# Side-chain replacements in a minibinder for a halobacterial output domain

A cysteine, the only one in the target sequence, marks one end of the site that a 92-residue helical minibinder is modelled to occupy on the halobacterial output domain-containing protein from Halobacteria. The rest of the site mixes valines, prolines and other nonpolar residues with several acidic side chains.

Target sequence: MNAPAPTRTHDPISVRVVTAVAEAAGTDPIDLEPPLYHSVDPEALDRLLCTGLDGQIRFEYRGYTVTVQGDGTVSVDGVTDTDSQ

Starting binder: SEEEIAAAALRAVGAIYLLKGESEKELEKILEEIIKELSEKERKKVKKKVAEYLERLKTDPLFRKILVYHIFLGAYKDDPELLKRIEEILNQ

Predicted complex (target, then binder):
């Protein structure tokens, strides 16, 4: 149950990812560190989703598991500290 | 594909508009080159997406900051003039 991110369906996928992670983290997108490009090439992400893949792309960013589906749906599953014990 | 070309168009137009300061006339020329292989119907769809994207760039300071910090910085941080422009946008 998240309030919709203030993004639009026309935005690049990478912008939508940033917005979704910022919402999950409870911070403004510009305060979200490190920047997205440290974890994934945003241009490659946008291009891969446009190739018509029927699956999903999954990567880690800021301690969250981010899943982007072929239809452009962005999901963020928070795991903030489980693998650092 | 139309979606692949649209994504490339949005990224190129955003970087040129924000970082290089090209006129709208130059942006249109670049856009036409990117979409030249699309059908007339497909070109109209991409142009509509680009126009909405440009309007948001003009009116939404947070959107501009998100783009330069999260998306463009990695590609352009090694160019001192472009990095300076990114920093100017982030400080607006």
């Amino acid at each position: 149950m998240n309030a919709p991110a203030p993004t639009r369906t026309h935005d690049p996928i990478s912008v939508r990812v940033v917005t979704a992670v910022a919402e999950a983290a409870g911070t403004d997108p510009i305060d979200l560190e490190p920047p997205l490009y440290h974890s994934v090439d945003p241009e490659a992400l946008d291009r891969l989703l446009c190739t018509g893949l029927d699956g999903q792309i999954r990567f880690e960013y800021r301690g969250y598991t981010v899943t982007v589906q072929g239809d452009g749906t962005v999901s963020v599953d928070g795991v903030t500290d489980t693998d650092s014990q | 594909s139309e979606e692949e070309i649209a994504a490339a168009a949005l990224r190129a137009v955003g970087a040129i508009y924000l970082l290089k300061g090209e006129s709208e006339k130059e942006l249109e020329k670049i856009l036409e080159e990117i979409i030249k292989e699309l059908s007339e119907k497909e070109r109209k769809k991409v142009k509509k997406k680009v126009a909405e994207y440009l309007e948001r760039l003009k009116t939404d300071p947070l959107f501009r900051k998100i783009l330069v910090y999260h998306i463009f910085l990695g590609a352009y941080k090694d160019d001192p003039e472009l990095l300076k422009r990114i920093e100017e946008i982030l400080n607006q």

In the starting design, binder helix 1 lies against target E43, D46 and C50, and helix 3 reaches target R8, D11 and P12. Helix 4 covers a largely nonpolar surface that includes target V15, V18, P29, I30, P35 and Y37. Below, target residues are marked as such, and all others belong to the binder.

All structures and all changes in binding come from computation, not from experiment. Each variant is built on and compared with the current lead, which at first is the starting design.

## 1. K49E, L62A and L67F

Together, K49E, L62A and L67F give a poorer predicted binder. In the current lead, L62 rests on target I30 and L67 on target V15, while K49 has no lasting partner. The variant cannot be placed reliably on the target. Shrinking one leucine and enlarging the other may disturb the fit of helix 4, but no single replacement can be blamed.

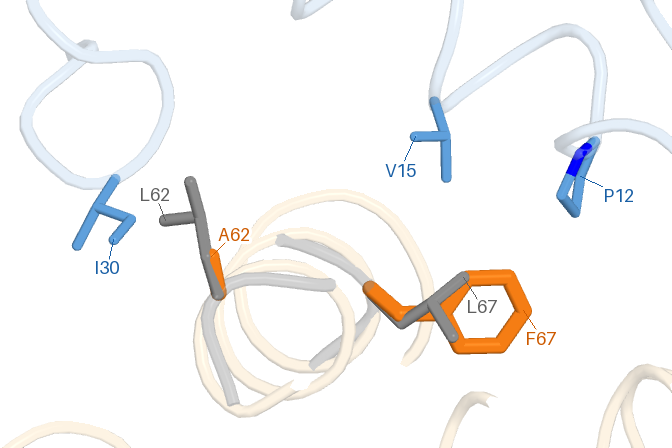
L67F and L62A near target P12, V15 and I30, with old side chains in gray, new ones in orange and target residues in blue. Dashes in these pictures mark polar contacts in a single prediction; some don't hold up in repeat predictions, and the text doesn't count them.

## 2. A7W, Y53R and A75E

The variant carrying A7W, Y53R and A75E is superior by the score. Where A7 only grazes target C50, the broad tryptophan ring spreads across target E43, D46, R47 and C50. R53 keeps the tyrosine's contact with target P12 and adds a hydrogen bond to the backbone of target H10. Elsewhere, F63 gains target P12 and I66 gains target V15.

These additions plausibly outweigh any repulsion from E75, which puts a negative charge near target E43 where alanine had no stable contact. All three replacements enter the current lead.

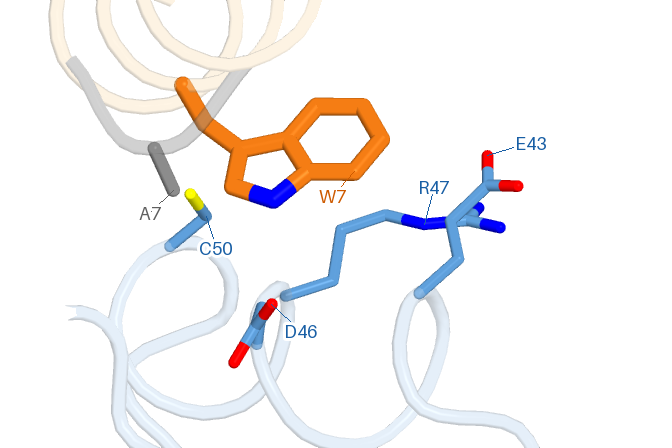
A7W beside target E43, D46, R47 and C50.

## 3. R56S

R56S makes a far poorer predicted binder. The arginine, on helix 3, forms a salt bridge with target D11, and the serine variant has no dependable binding geometry. Serine offers neither the reach nor the positive charge, so loss of that pairing is the likely cause.

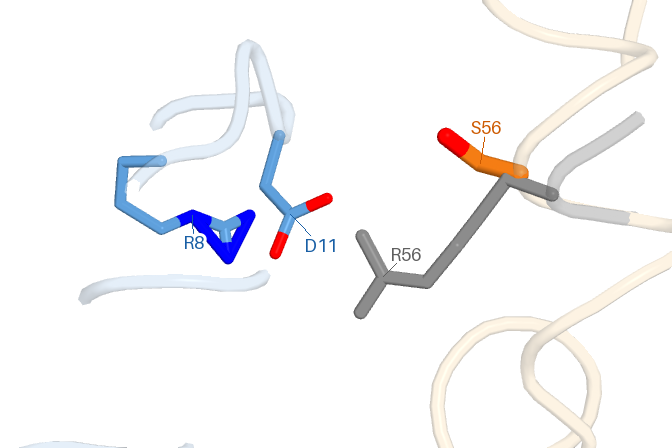
R56S with target R8 and D11.

## 4. L83M

With L83M, the score is essentially unchanged. Neither side chain at this helix 5 position makes steady contact with the target, which fits a neutral exchange between similar nonpolar residues. The current lead keeps leucine.

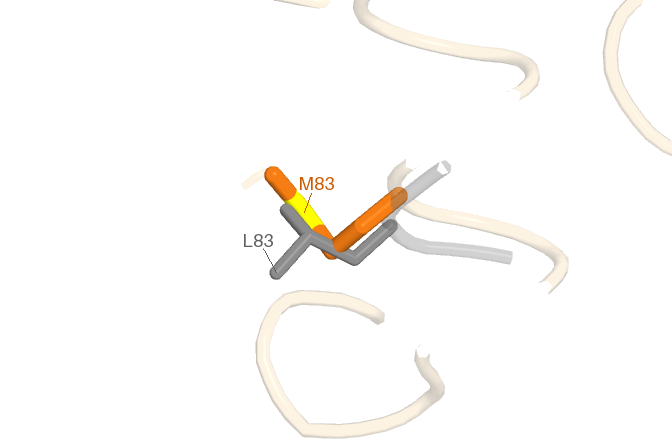
L83M, with no target residue near enough to draw.

## 5. E4L

E4L is far inferior by the score. E4, near the start of helix 1, only brushes target C50, yet the leucine variant yields no trustworthy arrangement of the complex. So faint a contact does not explain so large a loss.

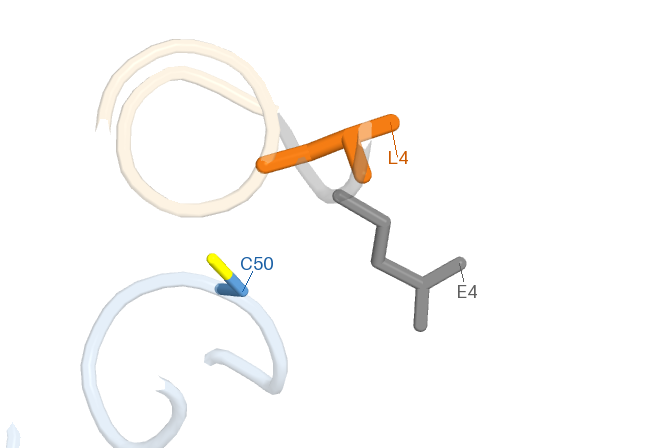
E4L near target C50, with the variant overlaid on the earlier design's pose.

## 6. I71A and L73V

Pairing I71A with L73V on helix 4 produces a poorer predicted binder. I71 sits against target S14 and P42, which alanine scarcely reaches. V73 still meets target Y37, but the backbone-to-backbone hydrogen bond between H70 and target Y37 disappears. The smaller side chains may seat this end of the helix less securely.

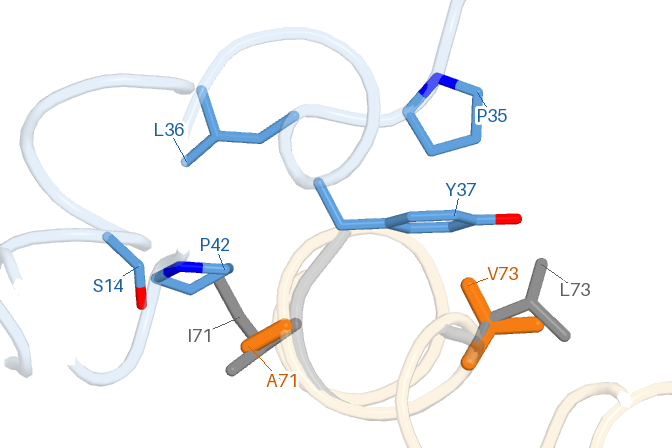
I71A and L73V among target S14, P35, L36, Y37 and P42.

## 7. E3A, L62K and I66P

By the score, the combination of E3A, L62K and I66P is greatly inferior. In the current lead, I66 nestles among target V15, V18 and P29, whereas E3 lightly touches target L49 and C50, and L62 skims target D28, P29 and I30. The variant's placement is uncertain. Proline lacks the backbone amide hydrogen that a helix uses, making it a reasonable suspect, although its effect is not isolated.

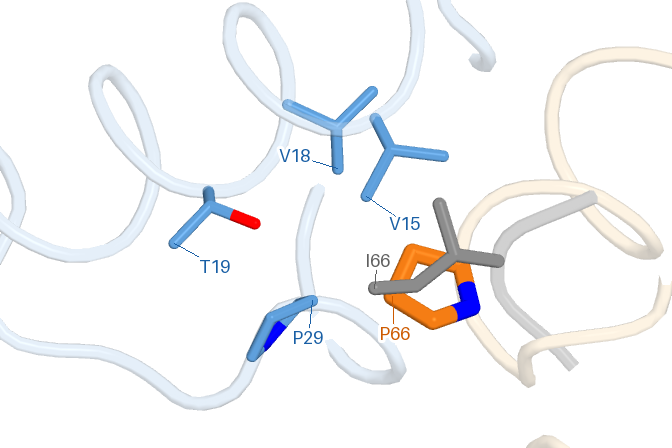
I66P facing target V15, V18, T19 and P29.

## 8. L73N

L73N yields a poorer predicted binder. Both residues contact target Y37, but a polar amide probably suits the aromatic ring less well than leucine does. There are also distant shifts: W7 loses target E43, D46 and R47, while R11 gains a salt bridge to target D46 and Y69 reaches target I30. The cost may therefore not be purely local.

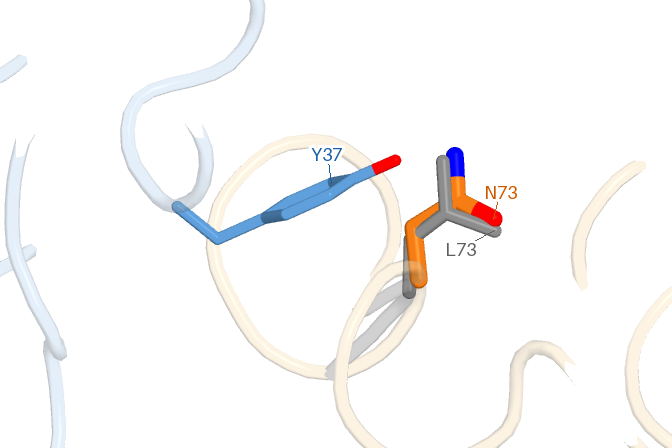
L73N next to target Y37.

## 9. G14A and L82A

G14A and L82A together make a better predicted binder. Neither position, on helices 1 and 5 respectively, holds a contact with the target before or after, so the interface offers no explanation. Alanine favors a helix more than glycine does and might steady helix 1, but L82A could also contribute. Both are carried into the current lead.

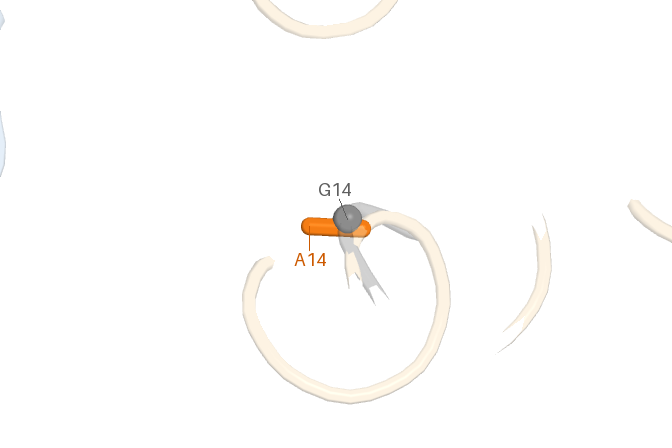
G14A, with no target residue within drawing range.

## 10. R11K and R56E

The R11K and R56E variant is far inferior by the score. E56 puts a like charge beside target D11 in place of a salt bridge, and K11 trades the arginine's contact with target E43 for a salt bridge to target D46. R53 leaves target P12 to lie against target H10 and pair with target D11, while W7 exchanges target E43 and R47 for target P12. The new salt bridges evidently do not compensate, and either replacement may be costly.

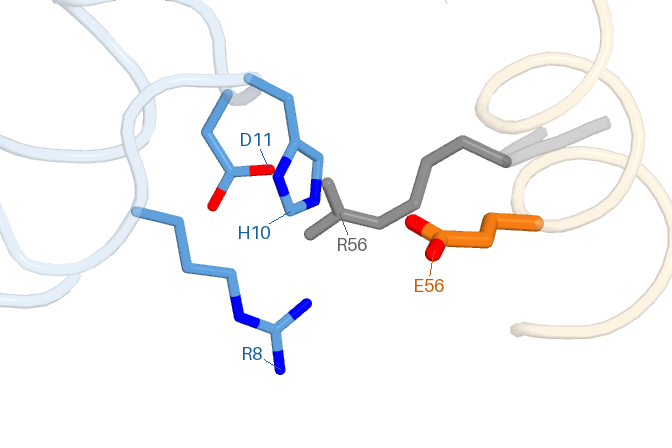
R56E alongside target R8, H10 and D11.

## 11. R53Y and L73R

Introducing R53Y and L73R gives a poorer predicted binder. The restored tyrosine touches target P12 but lacks the hydrogen bond to the backbone of target H10. R73 stays on target Y37, with a charged side chain replacing a nonpolar one. Either difference could account for the decline.

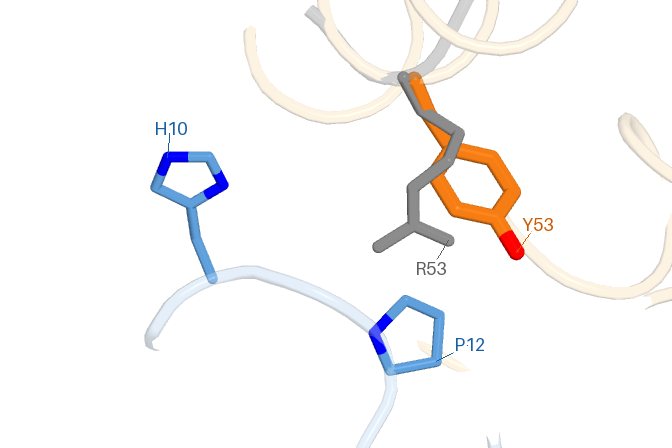
R53Y with target H10 and P12.

## 12. E3M, R53L and Y69I

The set E3M, R53L and Y69I is inferior by the score. M3 adds target L49 to its contact with target C50, and I69 adds target I30 while keeping target P35. L53, however, loses both target H10 and P12, and W7 moves from target E43 and R47 toward target P12. The extra nonpolar contact seems insufficient to offset these losses.

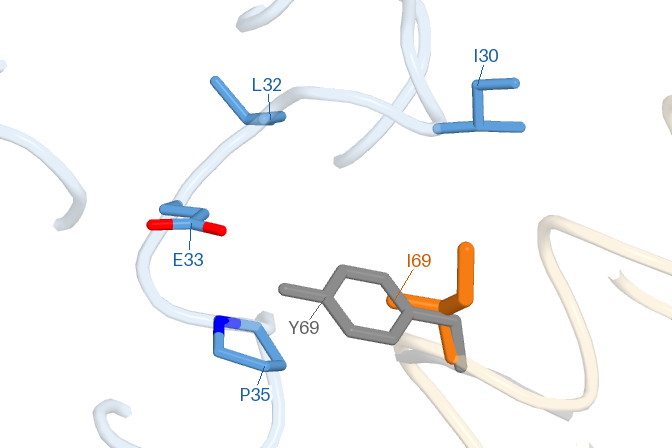
Y69I near target I30, L32, E33 and P35.

## 13. R11K

On its own, R11K makes a much poorer predicted binder. Arginine lies against target E43, whereas lysine only skirts target E43 and D46. W7 again gives up target E43 and R47 for target P12, and H70 loses target P35. Because the charge is preserved, the result points to arginine's length and flat guanidinium group, which may help position W7 one helical turn away. It also cautions against blaming variant 10 on R56E alone.

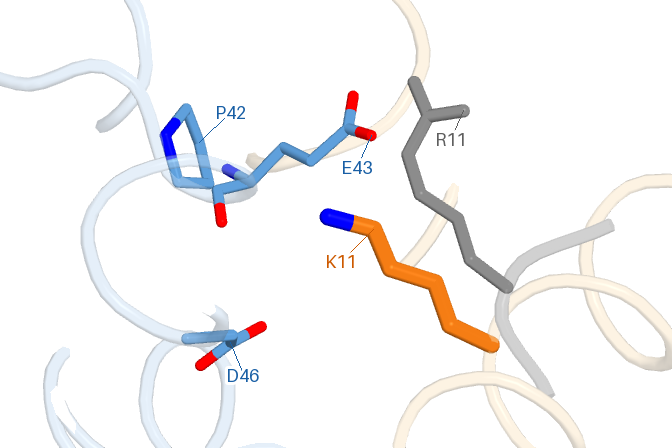
R11K beside target P42, E43 and D46.

## 14. I66G

I66G leaves the design greatly inferior by the score. Glycine removes the side chain that fills the space among target V15, V18 and P29, and no well-defined complex emerges. Lost hydrophobic burial and a more flexible helix 4 are both plausible causes.

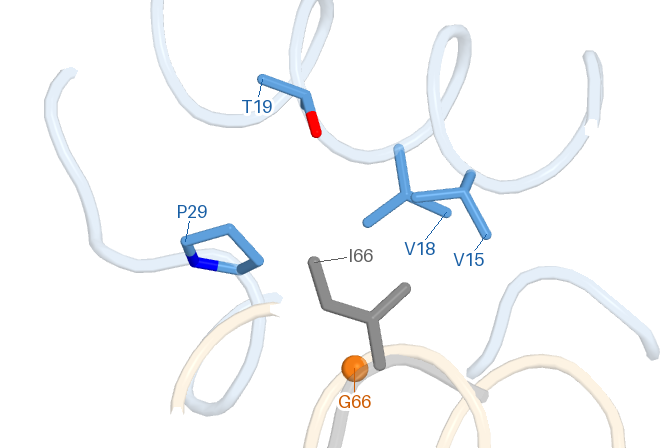
I66G opposite target V15, V18, T19 and P29.

## 15. E3V and I66L

With E3V and I66L, the design is a poorer predicted binder. V3 preserves the contact with target C50. L66 retains target P29 but swaps target V15 and V18 for target I30, and L62 loses target P29. Since leucine and isoleucine are the same size, branching may decide whether position 66 reaches the valines, though E3V could share responsibility.

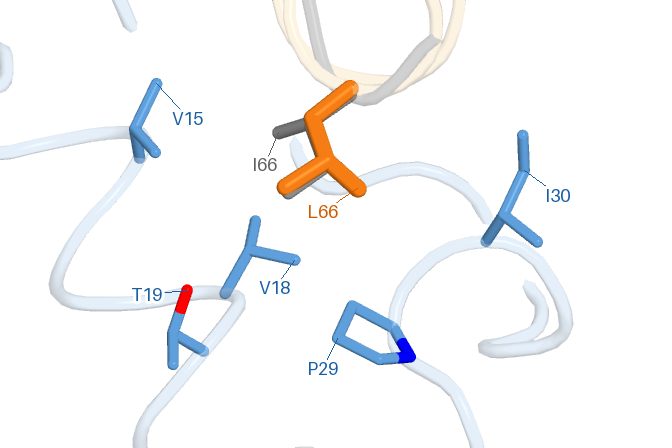
I66L among target V15, V18, T19, P29 and I30.

## 16. E4Y, Y69V and H70I

Combining E4Y, Y69V and H70I gives a far poorer predicted binder. In the current lead, H70 is surrounded by target V18, L32, P35 and L36. It hydrogen-bonds to the backbone of target P29 and L36, and its own backbone bonds to that of target Y37. Y69 rests on target P35, and E4 grazes target C50.

The variant cannot be positioned with confidence. Isoleucine has no side-chain hydrogen-bonding groups, which makes H70I a likely contributor, but the three effects are not separated.

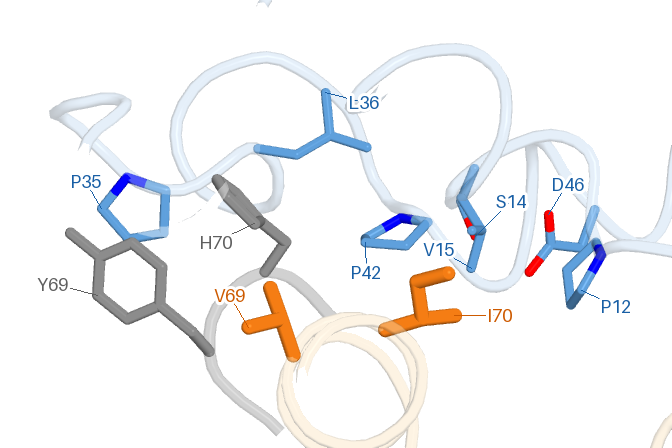
H70I and Y69V, overlaid on the earlier design's pose, with target P12, S14, V15, P35, L36, P42 and D46.

## 17. W7R and R53F

W7R with R53F is inferior by the score. R7 touches target L49 and C50 but does not cover target E43, D46 and R47 as tryptophan does, and it forms no salt bridge with either acid. F53 keeps target P12 without the hydrogen bond to target H10. Both losses may matter.

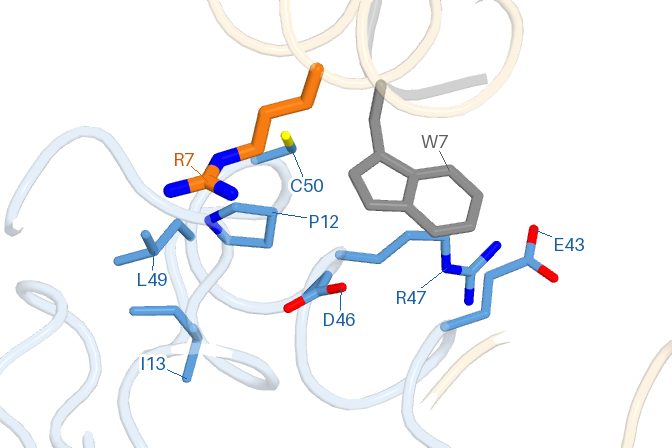
W7R with target P12, I13, E43, D46, R47, L49 and C50.

## 18. E4L

Applied to the current lead, E4L gives a better predicted binder. Leucine settles against target C50, which glutamate only brushes, although L67 loses target V15. A nonpolar side chain plausibly suits the cysteine, but the same replacement is strongly unfavorable in variant 5. The two backgrounds differ only by G14A and L82A, so the benefit appears to depend on one or both, in a way the contacts do not reveal. L4 joins the current lead.

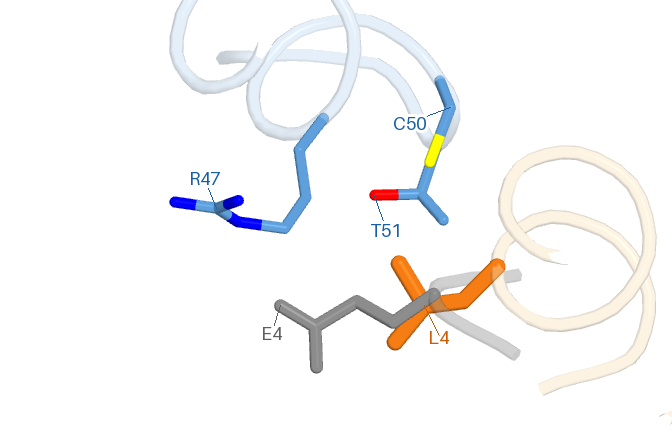
E4L beside target R47, C50 and T51.

## 19. F63Q and Y69K

The F63Q and Y69K variant is inferior by the score. Q63 hydrogen-bonds to target D11 but gives up the ring's contacts with target P12 and V15. K69 keeps the tyrosine's hydrogen bond to the backbone of target L32 and loses target P35. It also touches target I30, bonds to that residue's backbone and forms a salt bridge with target E33. Meanwhile L67 regains target V15 and L4 loses target C50. The new polar interactions, which must compete with water, probably do not repay the lost nonpolar packing.

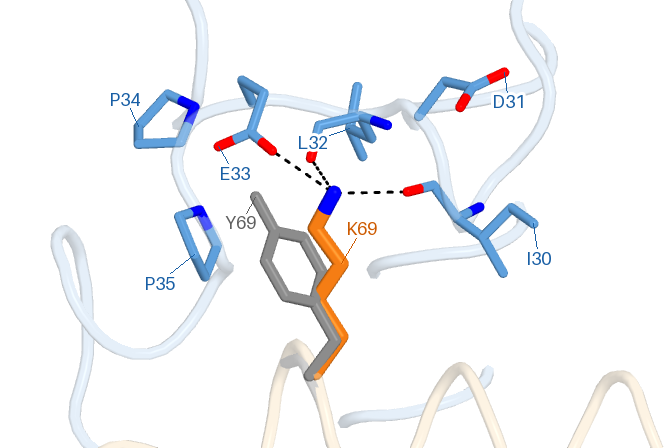
Y69K along target I30, D31, L32, E33, P34 and P35.

## The final design and what the target favors

The best design overall is variant 18, which carries E4L, A7W, G14A, Y53R, A75E and L82A. It is a far better predicted binder than the starting design, and its interface is modelled with confidence.

Final binder: SEELIAWAALRAVAAIYLLKGESEKELEKILEEIIKELSEKERKKVKKKVAERLERLKTDPLFRKILVYHIFLGEYKDDPEALKRIEEILNQ

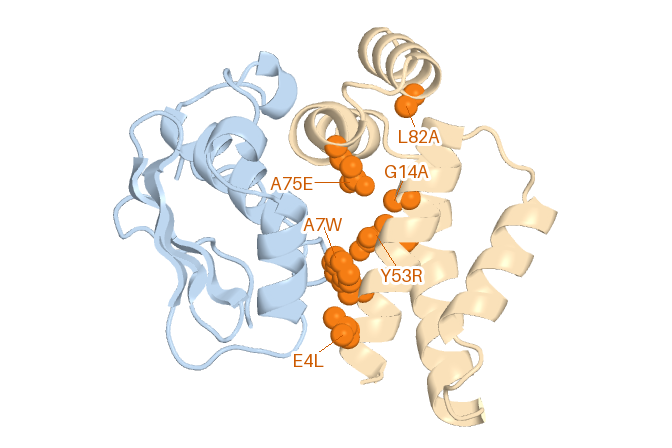
The whole final complex, with the target in pale blue, the binder in pale orange and side chains that differ from the start as orange spheres.

The predictions favor a largely nonpolar face on helix 4: F63 on target P12 and V15, I66 among target V15, V18 and P29, I71 on target S14 and P42, and L73 on target Y37. Within that face, Y69 and H70 combine ring packing with hydrogen bonds to the target backbone. Single replacements support I66 and L73, while the evidence for the others comes from combined changes.

Around this core, the models prefer arginine at three positions: R56 to pair with target D11, R11 to lie against target E43 and, less certainly, R53 to bond to the backbone of target H10. Near target C50, the favored designs have a broad aromatic side chain at position 7. Leucine at position 4 helps only in the background containing A14 and A82.

The predictions argue against removing the positive charge at 56, treating lysine as equivalent to arginine at 11, putting helix-breaking residues at 66, and trading the nonpolar contacts of helix 4 for smaller or more polar side chains, even when these add hydrogen bonds.